Side-chain swaps in a nanobody designed against a MucBP domain

Target, from the MucBP domain-containing protein of Limosilactobacillus fermentum: MIVSASTGGAKNLQQFEIMSFDFNQAATVNVKYVDTKGNQIAQGEVTYPNGANVNGTYTTGQLEIPNYKFVRMDDGTATGAKSLPATGTLTKAGDNGTVIYVYT

Starting nanobody (VHH): QVQLQESGGGLVQAGGSLRLSCAKSGRTSGIRATGWFRQAPGKEREFVAAIMRSGGTTNYADSVKGRFTILRDKGMNTAYLQMNSLEPEDTAVYYCAAGTILAFVDHLYQFWGQGTQVTVSS

Co-folded model of the target and the binder:
């Protein structure tokens, strides 16, 4: 739910910060670490430097997985889905898609 | 190096509960994830649950979600698997594992316990 910031008097900056928190719709991405057949082999984290909200940023990272080598971000050949970029912008409320790291 | 010791296994009736413990000793500073795996007779060893040292991130096999809870103490020296609403299909040897990442495959964990038997009777 988005509620516009109030501009009553001299409180607009502080009120904007509070209302920005209240106004931002939640948004997330998923991250998967898979083998070339699409089987999940490990779990990582998605980081949201300025909150998991519409217009926020998401970041993910490559994992160092023992005995596996990173090959590519999925182009559809491992899981059937094309990966989101490793970092990017949350453009809509709810699920924004999946970042997919492929290993062999 | 690192030693893992499971405890808390035993015989329990269906619908009952058990809590497994995994005590870690030795040079544990490099451990960043603890996992539980289980192996029933005639089956492949399978992932049950895992927890990361930082952030408390957990993951569970679908077959145990809502029934099992993985926990750790603040130092990651002891991990627990709380098993509720146990079913005969949960009968297996349960293994504790430790490693550097939260993984869903057993060979990605570097350290293993000897296992503890859980038997669920009707």
């Amino acid at each position: 739910m988005i509620v516009s910031a109030s501009t009553g008097g001299a409180k607009n900056l502080q009120q904007f910060e509070i209302m920005s928190f209240d106004f931002n719709q939640a948004a997330t991405v998923n991250v998967k670490y898979v083998d070339t057949k699409g089987n999940q082999i490990a779990q990582g984290e998605v980081t949201y430097p300025n909150g998991a909200n519409v217009n926020g940023t998401y970041t993910t990272g490559q994992l160092e997985i023992p005995n596996y080598k990173f090959v590519r971000m999925d182009d559809g050949t491992a899981t059937g889905a094309k990966s989101l970029p490793a970092t990017g912008t949350l453009t809509k409320a709810g699920d924004n898609g999946t970042v997919i790291y492929v290993y062999t | 190096q690192v030693q893992l010791q499971e405890s808390g296994g035993g015989l329990v009736q269906a619908g009952g509960s058990l809590r497994l413990s995994c005590a870690k000793s030795g040079r544990t500073s490099g451990i960043r994830a603890t996992g539980w795996f289980r192996q029933a007779p005639g089956k492949e060893r399978e992932f049950v649950a895992a927890i990361m040292r930082s952030g408390g991130t957990t993951n569970y096999a679908d077959s145990v979600k809502g029934r099992f809870t993985i926990l750790r103490d603040k130092g990651m020296n002891t991990a627990y698997l709380q098993m509720n609403s146990l079913e005969p299909e949960d009968t297996a040897v349960y293994y504790c594992a430790a490693g550097t990442i939260l993984a869903f495959v057993d060979h990605l964990y570097q350290f293993w316990g000897q296992g503890t038997q859980v038997t669920v009777s009707s």

The site lies in two target loop segments, Q40 to E45 and L63 to Y68, faced by the nanobody's CDR2 and CDR3. Numbering is sequential along each chain and follows no antibody scheme. All structures and effects are computed, and none is measured by experiment. Each mutant is built on and compared with the reference, the best design so far, which is initially the starting nanobody.

L108N replaces a CDR3 leucine that rests against target I65, P66 and Y68. The mutant is predicted to bind much more weakly than the reference. It has no reliable placement on the target, probably because a polar amide suits this hydrophobic patch poorly.

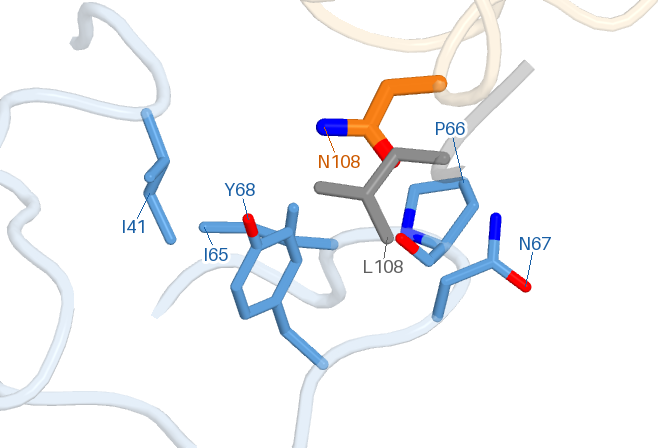
L108N near target I41, I65, P66, N67 and Y68, with the old side chain gray, the new one orange and target residues blue. Each close-up shows one of several predicted models, with close polar atoms joined by dashes; the text goes by what most predictions agree on, which may be fewer bonds.

T57E changes a CDR2 threonine that hydrogen-bonds to target E45. For predicted binding, the swap is detrimental. The model settles on no dependable complex, and repulsion between the new carboxylate and E45 is a plausible cause.

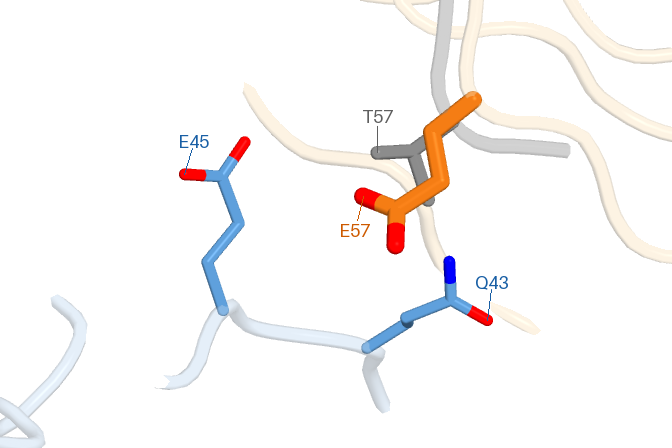
T57E beside target Q43 and E45.

H107W and L108W alter neighbouring CDR3 residues, the histidine grazing target Y68 and the leucine contacting target I65, P66 and Y68. The mutant's computed affinity is far lower than the reference's. Its binding mode is uncertain. The indoles may be too bulky, though neither can be blamed separately.

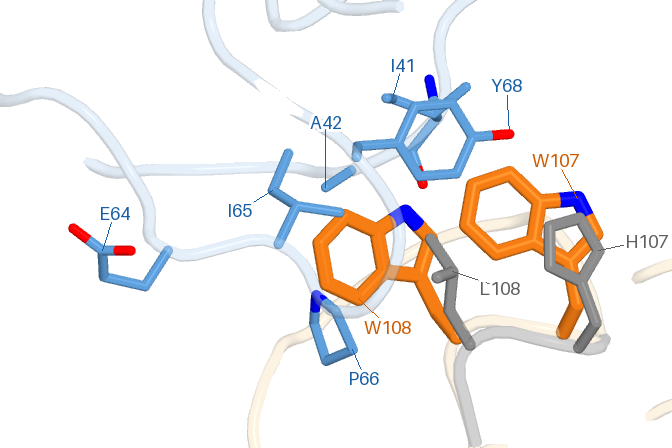
H107W and L108W, laid onto the earlier design's pose, near target I41, A42, E64, I65, P66 and Y68.

T58Y changes a CDR2 residue that only brushes target Q43, and L102W changes a CDR3 residue whose backbone hydrogen-bonds to that of Q43. With both, interaction is expected to be strongly disfavoured. No convincing complex emerges, perhaps because one or both rings crowd Q43.

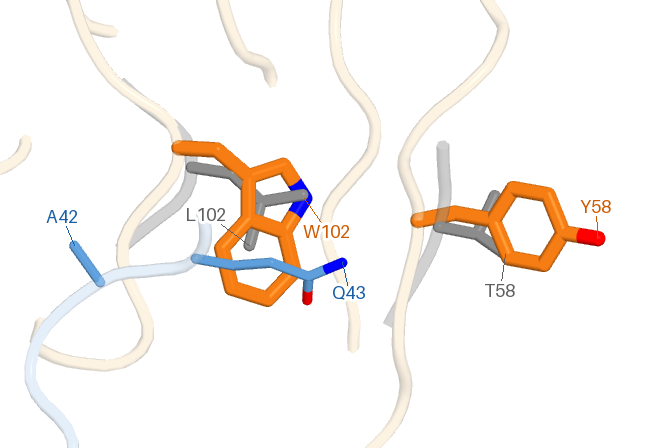
T58Y and L102W, laid onto the earlier design's pose, near target A42 and Q43.

G56L replaces a CDR2 glycine without persistent target contact, and I101L replaces a CDR3 isoleucine lying against target I65. This mutant is predicted to bind more tightly and becomes the reference. L56 still makes no lasting contact and L101 keeps I65, while binder M52 and T57 gain packing against target E45 and Q43, respectively. The loops may sit slightly differently, but the gain cannot be assigned to either swap.

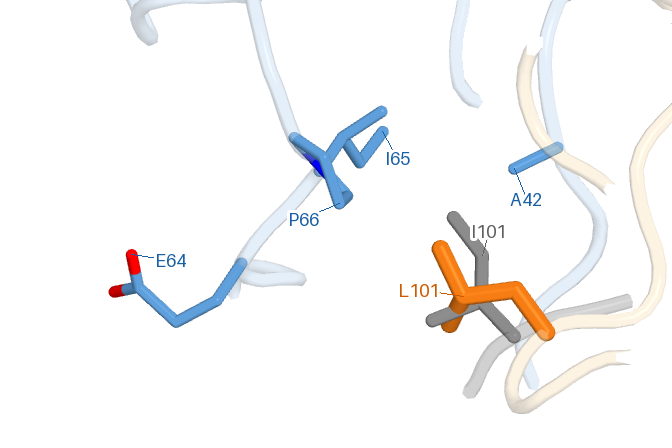
I101L near target A42, E64, I65 and P66.

L102F alters the leucine that now both pairs with the backbone of target Q43 and nestles against that residue. The swap is highly detrimental to modelled binding. The nanobody cannot be placed with confidence, which suggests, as the tryptophan mutant did, that a ring fits poorly here.

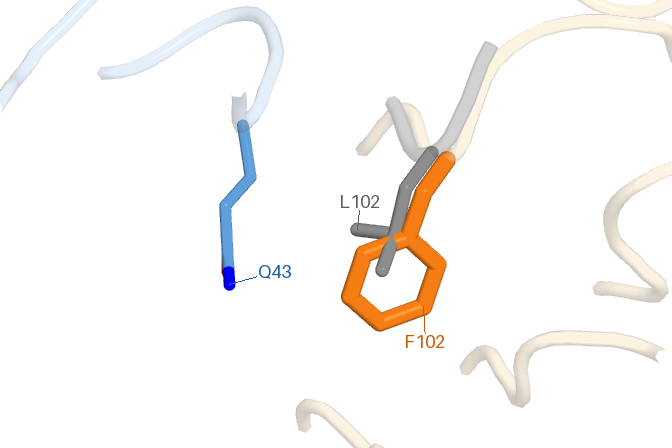
L102F beside target Q43.

L101Y replaces the recently introduced leucine next to target I65. Predicted affinity falls far below that of the reference. The complex is poorly defined, possibly because a rigid aromatic ring cannot settle where the leucine does.

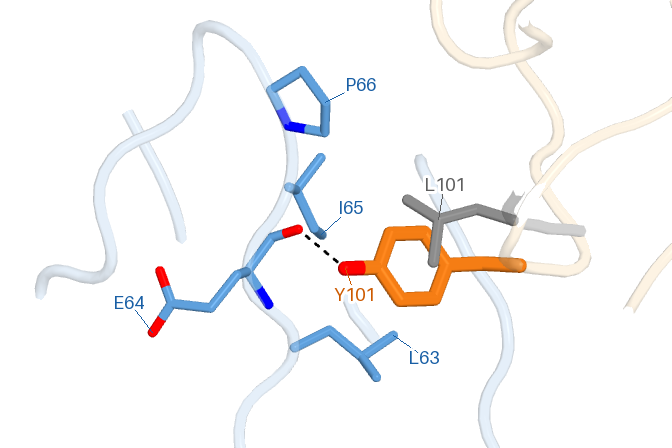
L101Y near target L63, E64, I65 and P66.

L101F and L108H change two leucines that share target I65, with L108 also meeting target P66 and Y68. The computed interaction is heavily disfavoured. No trustworthy arrangement is found. Bulk at 101, polarity at 108 or both could be responsible.

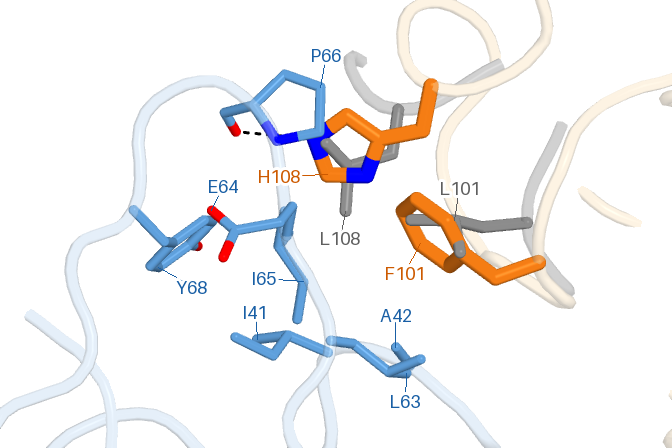
L101F and L108H near target I41, A42, L63, E64, I65, P66 and Y68.

L108I exchanges the leucine on target I65, P66 and Y68 for its isomer. The mutant is expected to bind more tightly and is carried forward as the reference. I108 retains those partners and adds target I41. Binder H107 now leans on target N67 and forms a backbone hydrogen bond with it, while binder M52 leaves target E45. Branching closer to the backbone apparently lets the side chain bridge both target segments.

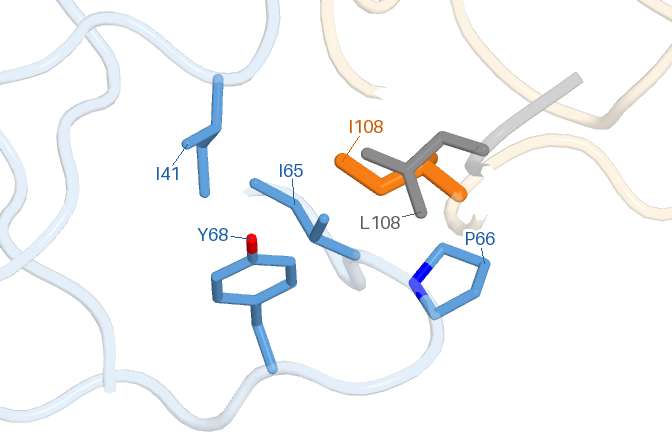
L108I among target I41, I65, P66 and Y68.

L102A shortens the leucine that lies along target Q43 and bonds to its backbone. For predicted binding, this is very detrimental. A102 keeps both interactions and binder M52 regains target E45, but binder H107 loses its hydrogen bond to target N67. A methyl group may bury too little surface or give CDR3 too little support.

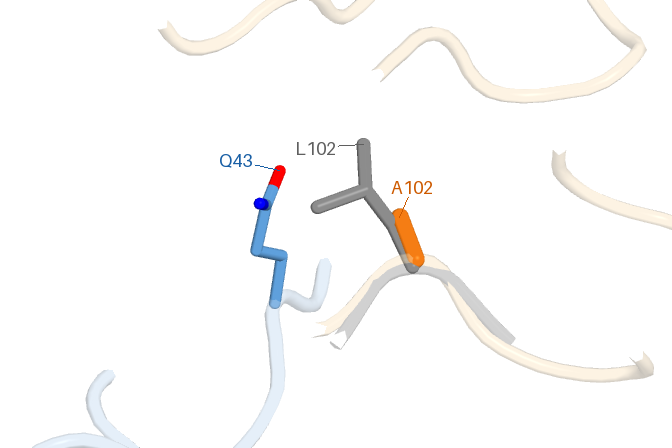
L102A beside target Q43.

L102I gives the same Q43-contacting leucine a different branching pattern. Modelled affinity is higher, and this mutant becomes the reference. I102 interacts with target Q43 as before, while binder L101 shifts from target I65 to A42. The contacts do not clearly explain the gain, although beta-branched residues favour the extended conformation typical of backbone pairing.

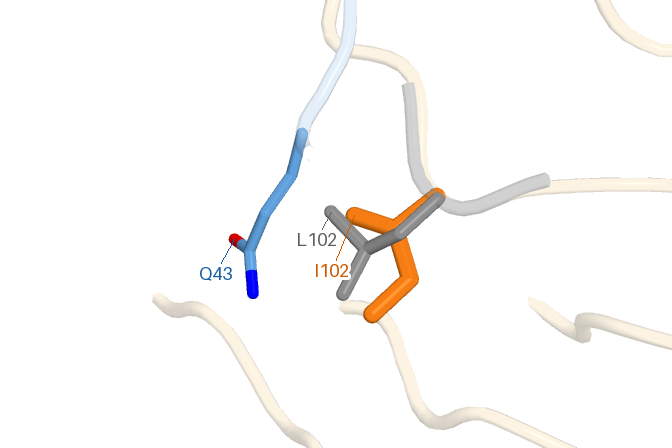
L102I beside target Q43.

F104Y and V105P both fall in CDR3. The phenylalanine covers target Q40 through Q43 and pairs with the backbone of I41, which the valine also contacts. Interaction is predicted to be strongly disfavoured. Y104 keeps the backbone bond but loses Q43, P105 stays on I41, and binder A103 loses its packing with target A42. The added hydroxyl or the proline's constrained backbone may disturb the loop's fit.

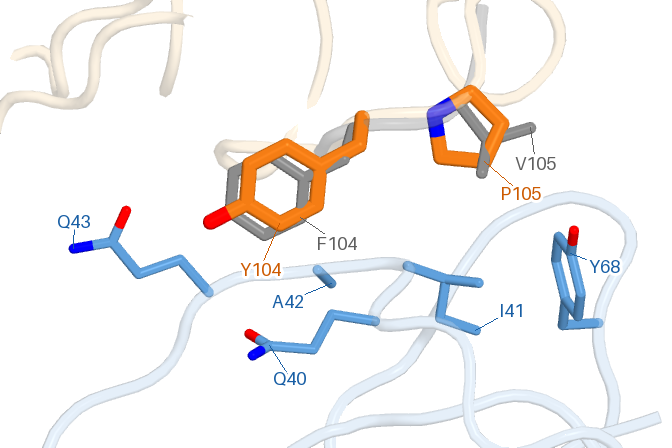
F104Y and V105P near target Q40, I41, A42, Q43 and Y68.

L101V shortens a leucine now seated against target A42 and L63. H107Q replaces a histidine that lies against target N67 and Y68 and hydrogen-bonds to each. The mutant is computed to bind more weakly. V101 only skims target A42 and E64, Q107 retains just the backbone bond to N67, and binder A103 again loses target A42. Thinner packing at either position could account for the decline.

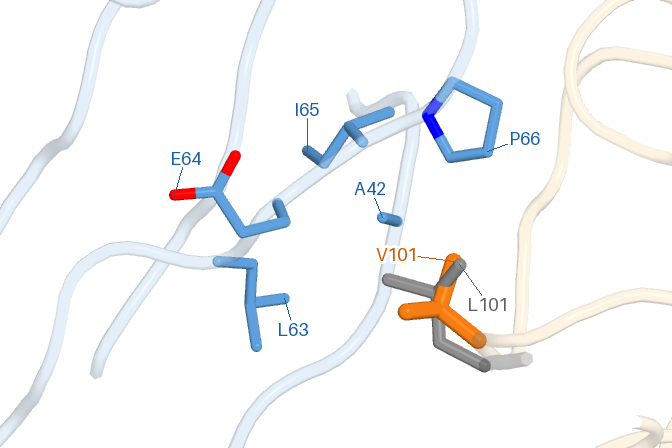
L101V near target A42, L63, E64, I65 and P66.

N59I replaces a CDR2 asparagine that both contacts and hydrogen-bonds to target Q43. The swap is expected to be severely detrimental. I59 still touches Q43 but cannot make the hydrogen bond. In CDR3, L101 moves from target A42 to I65, F104 loses target Q43, and I108 loses target P66. The polar link therefore seems to help position the wider interface.

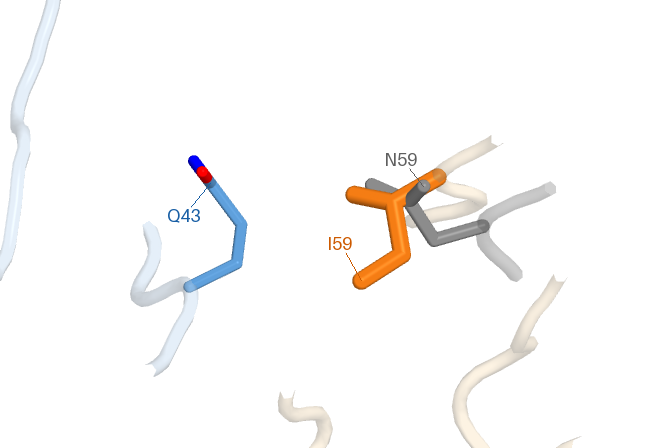
N59I beside target Q43.

L101F enlarges the leucine on target A42 and L63, and A103G removes a CDR3 methyl group resting on A42. Predicted affinity is much lower than the reference's. F101 extends to target E64 and I65, and CDR2 gains contacts with target Q43 and E45. However, G103 makes only glancing contact, binder V105 loses target I41, and binder H107 loses its hydrogen bonds to target N67 and Y68. The ring may displace CDR3 or the glycine may loosen it, outweighing the added contacts.

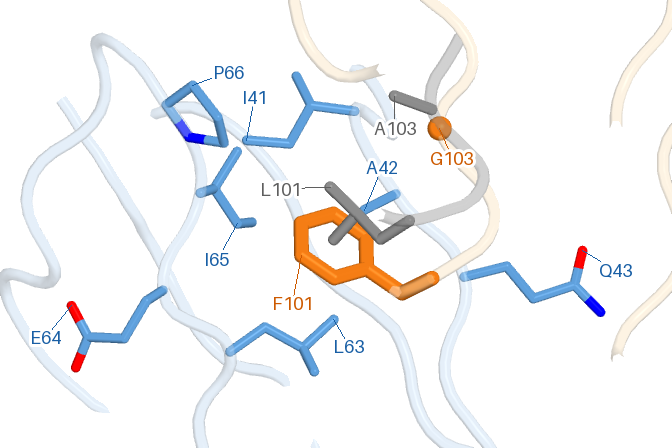
L101F and A103G near target I41, A42, Q43, L63, E64, I65 and P66.

I108L restores the original leucine in place of the isoleucine touching target I41, I65, P66 and Y68. Modelled interaction is markedly disfavoured. L108 no longer reaches I41, and binder L101, A103 and V105 lose target L63, A42 and I41, respectively. This supports the inference that isoleucine here helps seat the rest of CDR3.

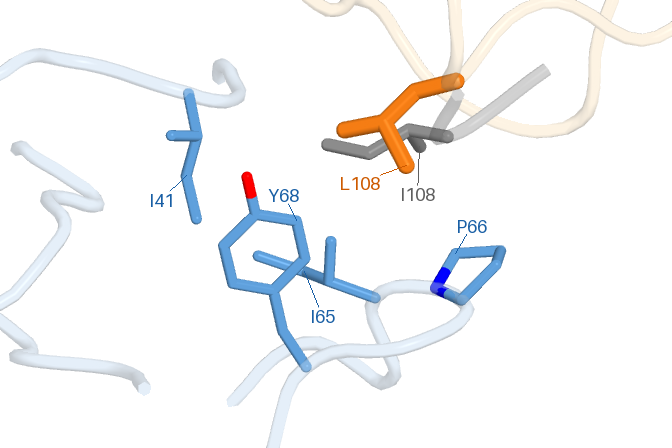
I108L among target I41, I65, P66 and Y68.

The best design carries G56L, I101L, L102I and L108I. It is predicted to bind far better than the starting nanobody, and its interface is modelled with confidence.

Final nanobody: QVQLQESGGGLVQAGGSLRLSCAKSGRTSGIRATGWFRQAPGKEREFVAAIMRSGLTTNYADSVKGRFTILRDKGMNTAYLQMNSLEPEDTAVYYCAAGTLIAFVDHIYQFWGQGTQVTVSS

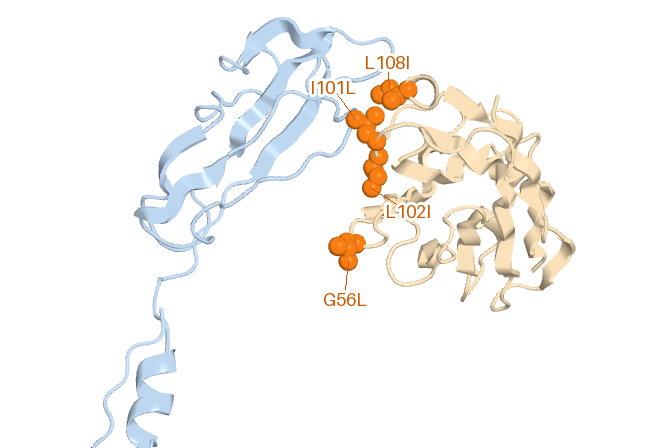
The final complex, with the target pale blue, the binder pale orange and side chains that differ from the start as orange spheres.

For this target, the predictions favour a CDR3 that pairs with the backbone of target I41 and Q43 through binder positions 104 and 102 and presents medium-sized aliphatic side chains. Isoleucine is preferred at 108, where it spans target I41, I65, P66 and Y68, and at 102, along target Q43. Leucine suits 101, against target A42 and L63, although its advantage over isoleucine is not isolated. Binder A103, F104, V105 and H107 complete the surface and appear worth keeping, but are changed only in double mutants. In CDR2, the predictions favour the small polar residues T57 and N59, which hydrogen-bond to target E45 and Q43. They argue against aromatic rings at 101 and 102, alanine at 102, polar or bulky residues at 108, a negative charge at 57 and a nonpolar replacement at 59.